How do you grip a protein surface that offers almost no charge to pair with? This site on a bacterial DUF4280 domain-containing protein is a spread of loops and strands where flexible methionines and small valines sit among glycines and a few polar groups. A binder has to cover the greasy parts without stranding the polar ones. Every structure and binding verdict here comes from prediction, and none from measurement.

The target sequence: MGDLLNASSTLMCPHGGMVTVSPANSKVTVGGGPVVLDSDTFTIGGCAFMLGPNPHPCLQVQWMSTVLQSSCDGSKPLSMDSVGMCKAGDGAVQGTVMIQATQAQVSGL

The starting design, a 75-residue minibinder: GSARPERVAELFEMAHKYLMRKAAPQFSRRQLRRLMFEFNPELLAYLRGRDVQRISEAELREFVDDLIERFRARQ

In silico complex, binder last:
């Protein structure tokens, strides 16, 4: 089980796009920020992916199921173990979210 | 629904999880970031040349193992 993600975690698509959550809806905080949930909206800006000669940027994340958490009201906390699909505007899956860093320490040290 | 996009998502999930399980004990966080930058476009290219409905888990694991080995050789 990996460390929980919070609103300050650094998430990117594999093509240099930055993932932004807005808003983080959880009342639970870890590492000074709210835990982010698979039901939160994650969008991607600045992706440089090309499909042949044409720009085809990742625009949104779809998180895959996790078996670890069921403590929120039907929404599951995300962690370093979570796998998110980076999707273009036409729904094409173009990679998985790269979780670069999290500020949270679940154990409190 | 569109079954093909869902299958691609399944393959990315399986490959990502397998890669992290195999690579995380061997590489620093910096190396893992570089490996992931290579993994995602390489897997996308691998899938575009194939019938995604027919790719077995074993074939996918072979692709990932080869990618890890090639990455290790350059470290």
């Amino acid at each position: 089980m990996g460390d929980l993600l919070n609103a300050s975690s650094t998430l990117m698509c594999p093509h240099g796009g930055m993932v932004t959550v807005s808003p983080a809806n959880s009342k639970v905080t870890v590492g000074g920020g709210p835990v982010v949930l698979d039901s939160d909206t994650f969008t991607i800006g600045g992706c440089a992916f090309m499909l042949g000669p044409n720009p085809h940027p990742c625009l949104q994340v779809q998180w895959m199921s996790t078996v670890l958490q069921s403590s929120c009201d039907g929404s599951k906390p995300l962690s370093m173990d979570s796998v998110g699909m980076c999707k273009a505007g036409d729904g094409a899956v173009q990679g998985t979210v790269m979780i670069q860093a999290t500020q949270a320490q679940v154990s409190g040290l | 629904g569109s079954a093909r996009p869902e299958r691609v998502a399944e393959l990315f999930e399986m490959a990502h999880k397998y890669l992290m399980r195999k690579a995380a004990p061997q590489f620093s966080r910096r190396q893992l970031r570089r490996l992931m930058f290579e993994f995602n476009p390489e897997l996308l290219a691998y899938l575009r040349g194939r019938d995604v409905q027919r790719i077995s888990e074993a074939e996918l694991r072979e692709f990932v193992d080869d990618l890890i080995e090639r990455f290790r050789a350059r470290q």

Two binder helices meet the site. The first lies against the target's Met64, Val83, Met85 and the loop from Val93 to Thr96. The second reaches that same loop, along with the target's Pro14, Phe49, Met98 and Gln100. Each variant is made from the best design so far and compared with it.

Q: What happens on changing glutamate 13 to tryptophan and phenylalanine 37 to isoleucine?

A: Predicted affinity falls sharply. In the starting binder, Glu13 on the first helix touches the target's Met64, while Phe37 on the second rests against its Pro14 and Met98. The variant cannot be placed reliably, so neither edit can be singled out.

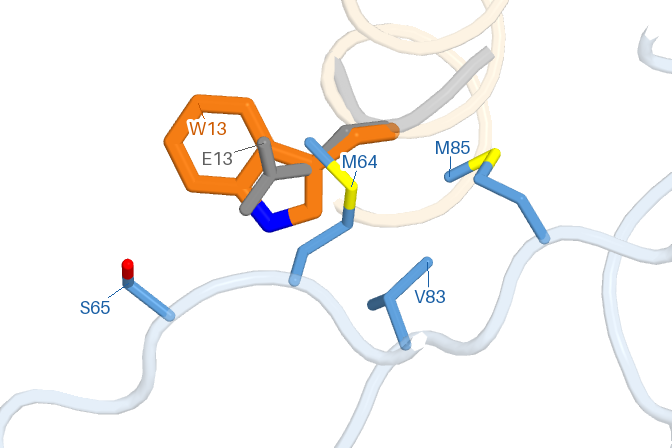
Glutamate 13 to tryptophan, laid onto the earlier design's pose, with the old side chain gray, the new one orange, and target Met64, Ser65, Val83 and Met85 blue. The close-ups each come from a single predicted structure, whose polar contacts are dashed; the text follows the consensus of the predictions, so the two can differ.

Q: How about lysine 17 to histidine with arginine 29 to lysine?

A: The calculation strongly disfavors the pair. Binder Lys17, on the first helix, lies against the target's Val83, whereas Arg29 on the second has no consistent partner. With no dependable model of the new complex, the cause stays open.

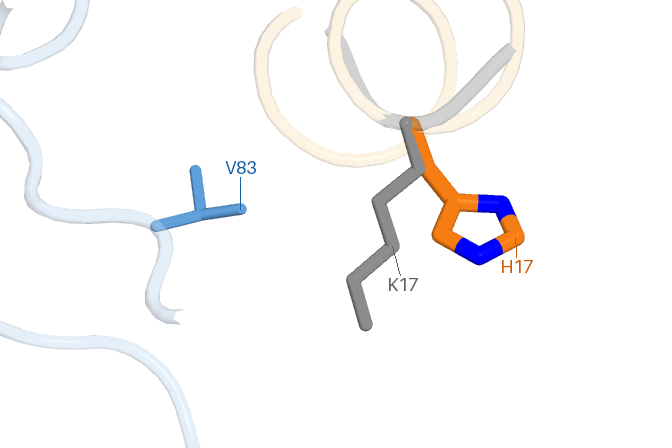
Lysine 17 to histidine, laid onto the earlier design's pose beside target Val83.

Q: What does glutamate 13 to leucine do?

A: Predicted affinity rises greatly. Glutamate reached only the target's Met64, and leucine meets both Met64 and Val83. An uncharged, hydrophobic side chain plausibly suits these greasy loop residues, at least in this version of the binder. Leu13 is carried forward.

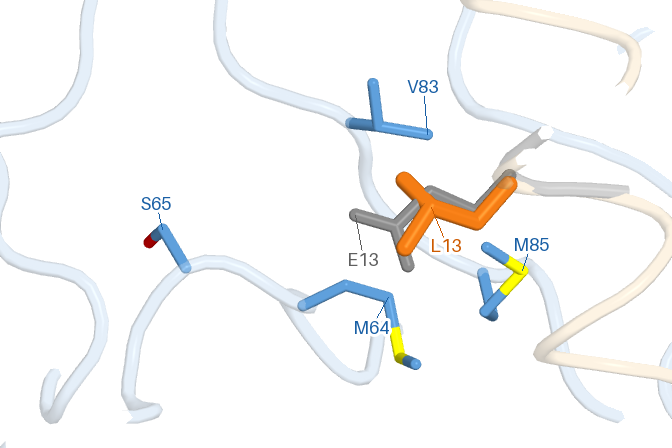
Glutamate 13 to leucine, with target Met64, Ser65, Val83 and Met85.

Q: And leucine 13 to serine?

A: This is a far poorer predicted binder, with no trustworthy placement on the target. Serine is short and polar, so it probably cannot span the target's Met64 and Val83 as leucine does.

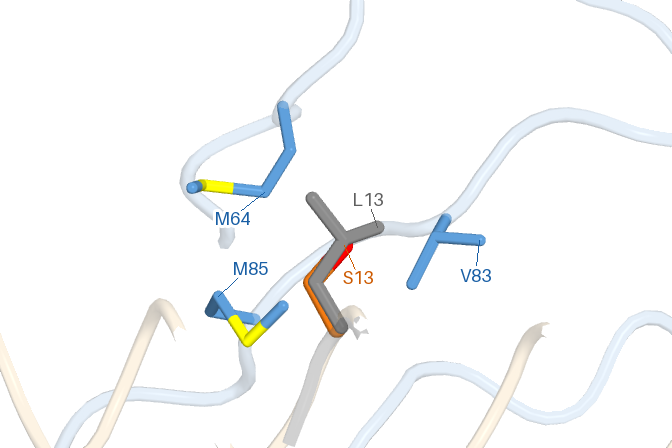
Leucine 13 to serine, laid onto the earlier design's pose near target Met64, Val83 and Met85.

Q: How does histidine 16 to tyrosine fare?

A: It is predicted to weaken binding greatly. His16, on the binder's first helix, touches the target's Val83 and Thr96 and hydrogen bonds to the latter. Tyrosine is longer and may be unable to keep that geometry, though the new complex is too uncertain to show this.

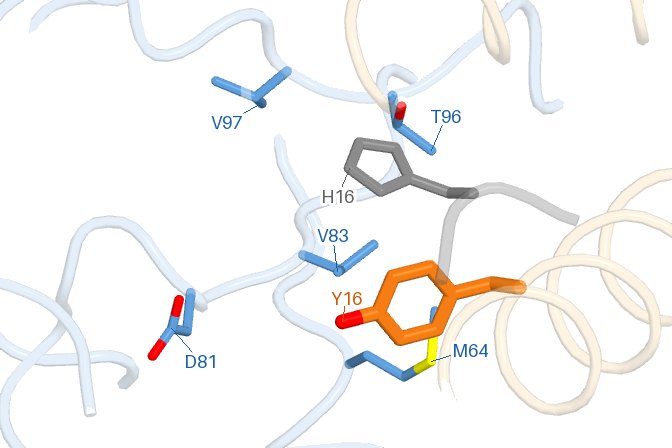
Histidine 16 to tyrosine, with target Met64, Asp81, Val83, Thr96 and Val97.

Q: What follows from asparagine 40 to threonine?

A: The variant scores far below the best design so far. Asn40, on the binder's second helix, hydrogen bonds to both the backbone and side chain of the target's Thr96. Threonine keeps the contacts with target Pro14 and Gly95 but loses those bonds, and binder Leu44 also parts from target Phe49. Asparagine's longer amide, which can both donate and accept hydrogen bonds, seems to be what fits here.

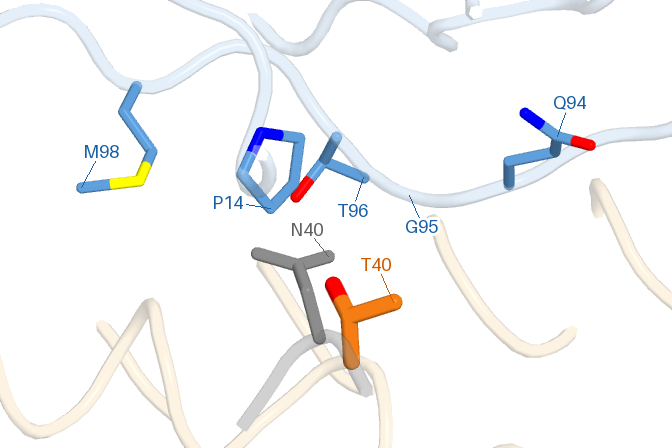
Asparagine 40 to threonine, with target Pro14, Gly95 and Thr96.

Q: What about leucine 13 to tyrosine together with leucine 44 to valine?

A: Predicted affinity drops steeply. The binder's Leu13 had covered target Met64 and Val83, and its Leu44, on the second helix, had met target Phe49. One side chain grows while the other shrinks, and without a credible bound structure, either could be responsible.

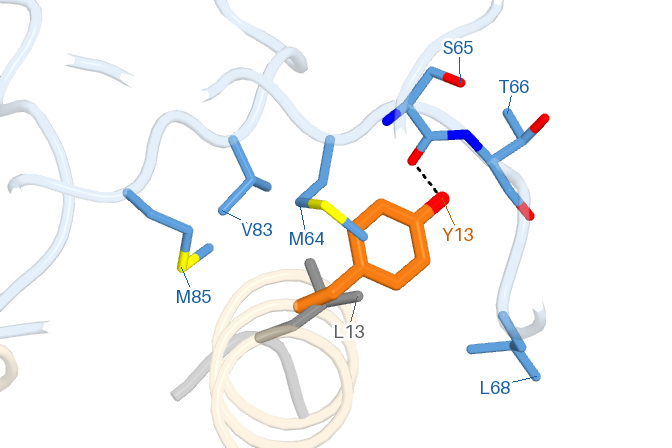
Leucine 13 to tyrosine, with target residues including Met64, Val83 and Met85.

Q: What does leucine 44 to alanine do alone?

A: It is heavily disfavored by the calculation. Leucine leans on the target's Phe49, while alanine holds no lasting contact. A lone methyl group is probably too short to reach that aromatic loop residue.

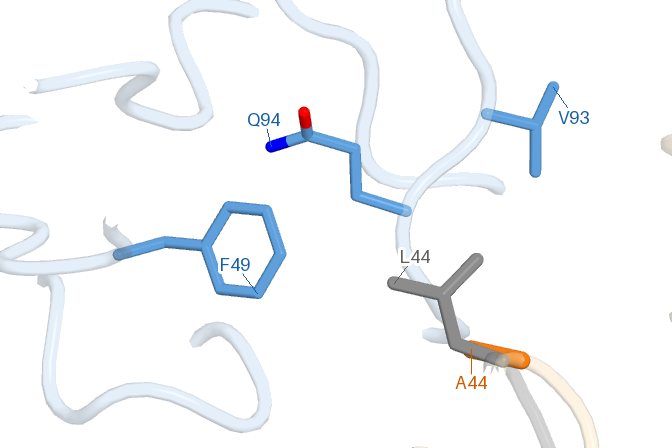
Leucine 44 to alanine, with target Phe49, Val93 and Gln94.

Q: How does the design respond to phenylalanine 12 to threonine?

A: It becomes a much poorer predicted binder. From the binder's first helix, Phe12 spreads across the target's Met85, Val93, Gly95 and Thr96. Glycine leaves room for a flat ring to lie close to the backbone, and small, polar threonine likely cannot cover that surface. The variant finds no convincing position.

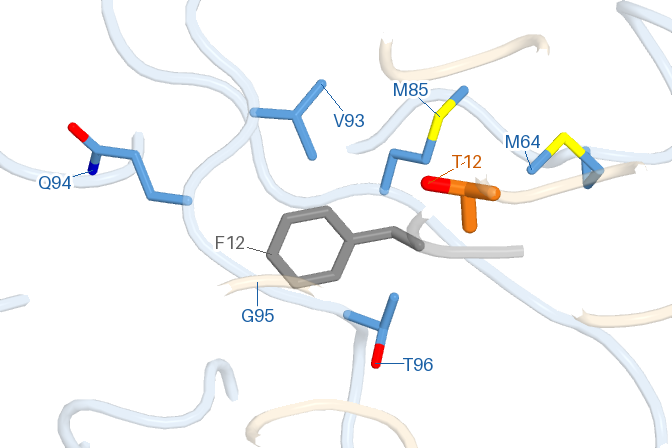
Phenylalanine 12 to threonine, with target Met85, Val93, Gly95 and Thr96.

Q: What comes of leucine 13 to isoleucine?

A: Predicted affinity falls a long way. Leucine's contacts with target Met64 and Val83 give way to an unreliable model. The two side chains are isomers, but isoleucine branches nearer the backbone and is less at home in a helix, which suggests that being greasy is not enough here.

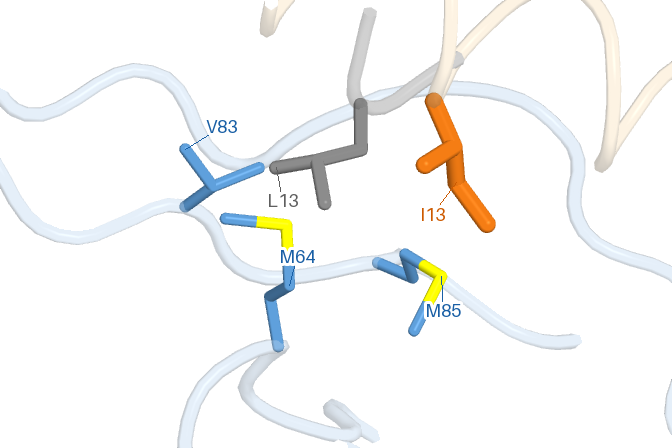
Leucine 13 to isoleucine, with target Met64, Val83 and Met85.

Q: What about lysine 17 to arginine combined with leucine 44 to alanine?

A: The combination scores far below the best design so far. Lysine grazed the target's Val83, and arginine instead brushes its Met64 and Ser65. Binder Ala44 again misses target Phe49, and binder Met36 loses target Met98. The alanine edit was very costly by itself, so arginine's own effect is unclear.

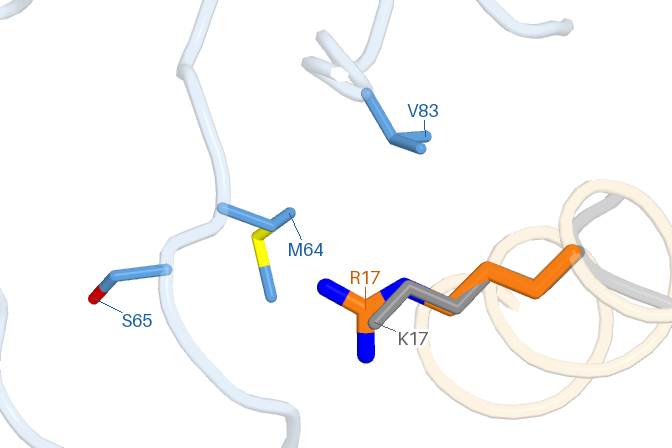
Lysine 17 to arginine, with target Met64, Ser65 and Val83.

Q: Where does proline 5 to alanine lead?

A: It is predicted to weaken binding. Either residue, early in the binder's first helix, only skims the target's Gly91 and Val93, so the contacts do not explain the loss.

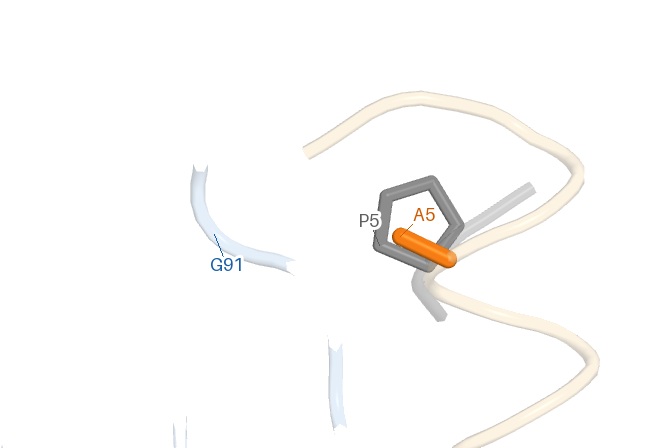
Proline 5 to alanine, beside target Gly91.

Q: What happens with glutamine 26 to glutamate plus arginine 33 to methionine?

A: The calculation favors this variant, and both edits are kept. Binder position 26 has no stable contact before or after. On the second helix, Arg33 touched only the target's Gln100, whereas Met33 lies along its strand at Met98, Ile99 and Gln100. That broader fit by a flexible, nonpolar side chain may explain the gain, but no variant separates the two edits.

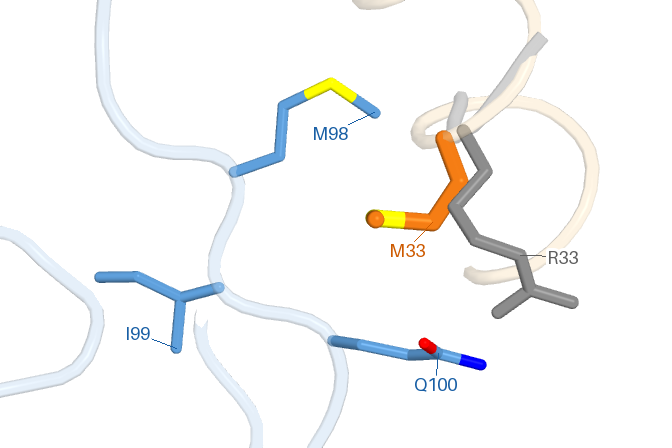
Arginine 33 to methionine, with target Met98, Ile99 and Gln100.

Q: And phenylalanine 12 to valine?

A: This is a far poorer predicted binder, and its bound position is unresolved. Valine is hydrophobic but, like threonine, small and branched near the backbone. It probably cannot replace a ring that spans the target's Met85, Val93, Gly95 and Thr96.

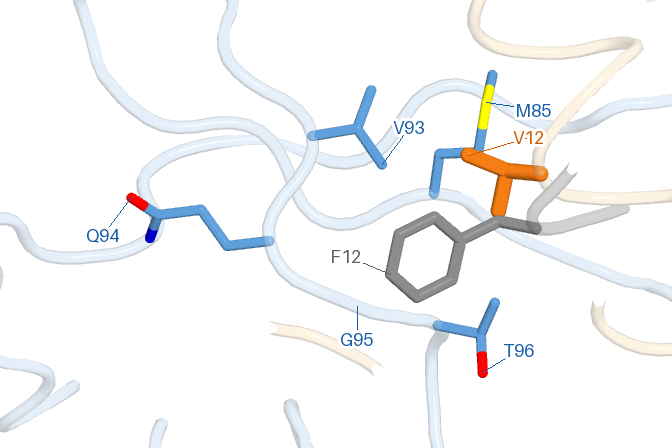
Phenylalanine 12 to valine, with target Met85 and Val93 through Thr96.

Q: What does proline 41 to histidine do?

A: Predicted affinity rises, and His41 is carried forward. Proline, in the binder's second helix, had no regular partner. Histidine settles against the target's Pro14, while binder Phe37 gives up that contact. Rings often stack well on proline, though removing a proline from the helix could also contribute.

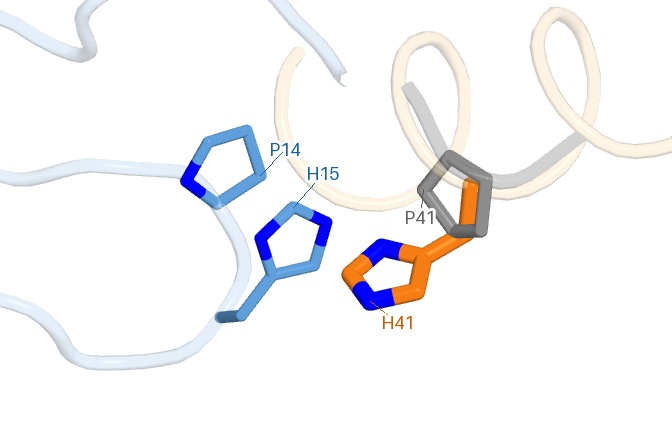
Proline 41 to histidine, with target Pro14 and His15.

Q: How does leucine 13 to glutamate fare?

A: It scores about level with the best design so far, and Leu13 stays. Glutamate keeps target Met64 but loses Val83, which binder Lys17 now contacts. The starting design had that arrangement too, so these contacts do not explain why leucine's large advantage has gone. Perhaps the edits adopted since then make the binder less dependent on it.

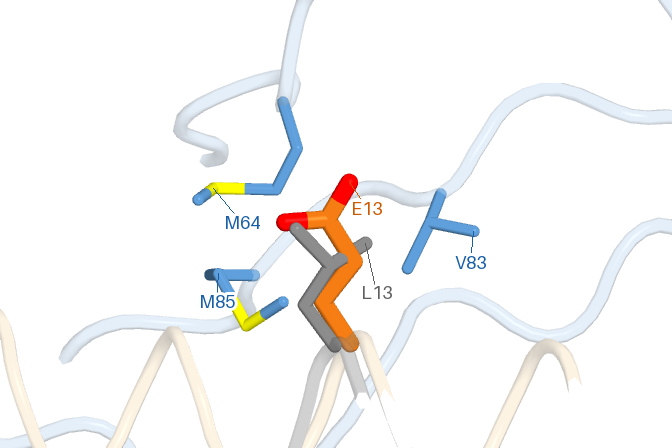
Leucine 13 to glutamate, with target Met64, Val83 and Met85.

The best design overall carries glutamate 13 to leucine, glutamine 26 to glutamate, arginine 33 to methionine and proline 41 to histidine. It is a far better predicted binder than the start, with a confidently modelled interface.

Its sequence: GSARPERVAELFLMAHKYLMRKAAPEFSRRQLMRLMFEFNHELLAYLRGRDVQRISEAELREFVDDLIERFRARQ

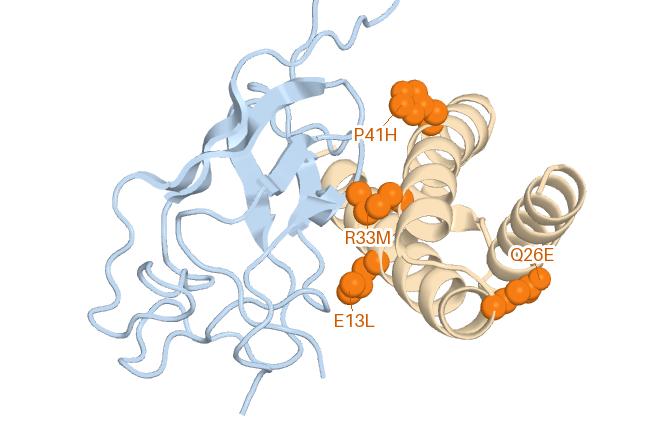
The final complex, with the target pale blue, the binder pale orange and the side chains that differ from the start as orange spheres.

On the binder's first helix, the predictions favor a broad aromatic ring at position 12, over target Met85 and the Gly95 loop, and leucine at 13, against target Met64 and Val83, although glutamate does about as well there in the final setting. They also favor well-placed polar partners for target Thr96, supplied by binder His16 and Asn40. The second helix does best with leucine at 44 reaching target Phe49, histidine at 41 against target Pro14, and methionine at 33 along the target's strand, a choice tested only alongside binder Glu26.

The edits to avoid are those that shrink binder Phe12 or Leu44, disturb the hydrogen bonds to target Thr96, put serine or isoleucine at binder position 13, or trade its Pro5 for alanine. As modelled, this target wants its greasy patches covered by side chains of matching shape and reach, with the threonine among them kept hydrogen bonded.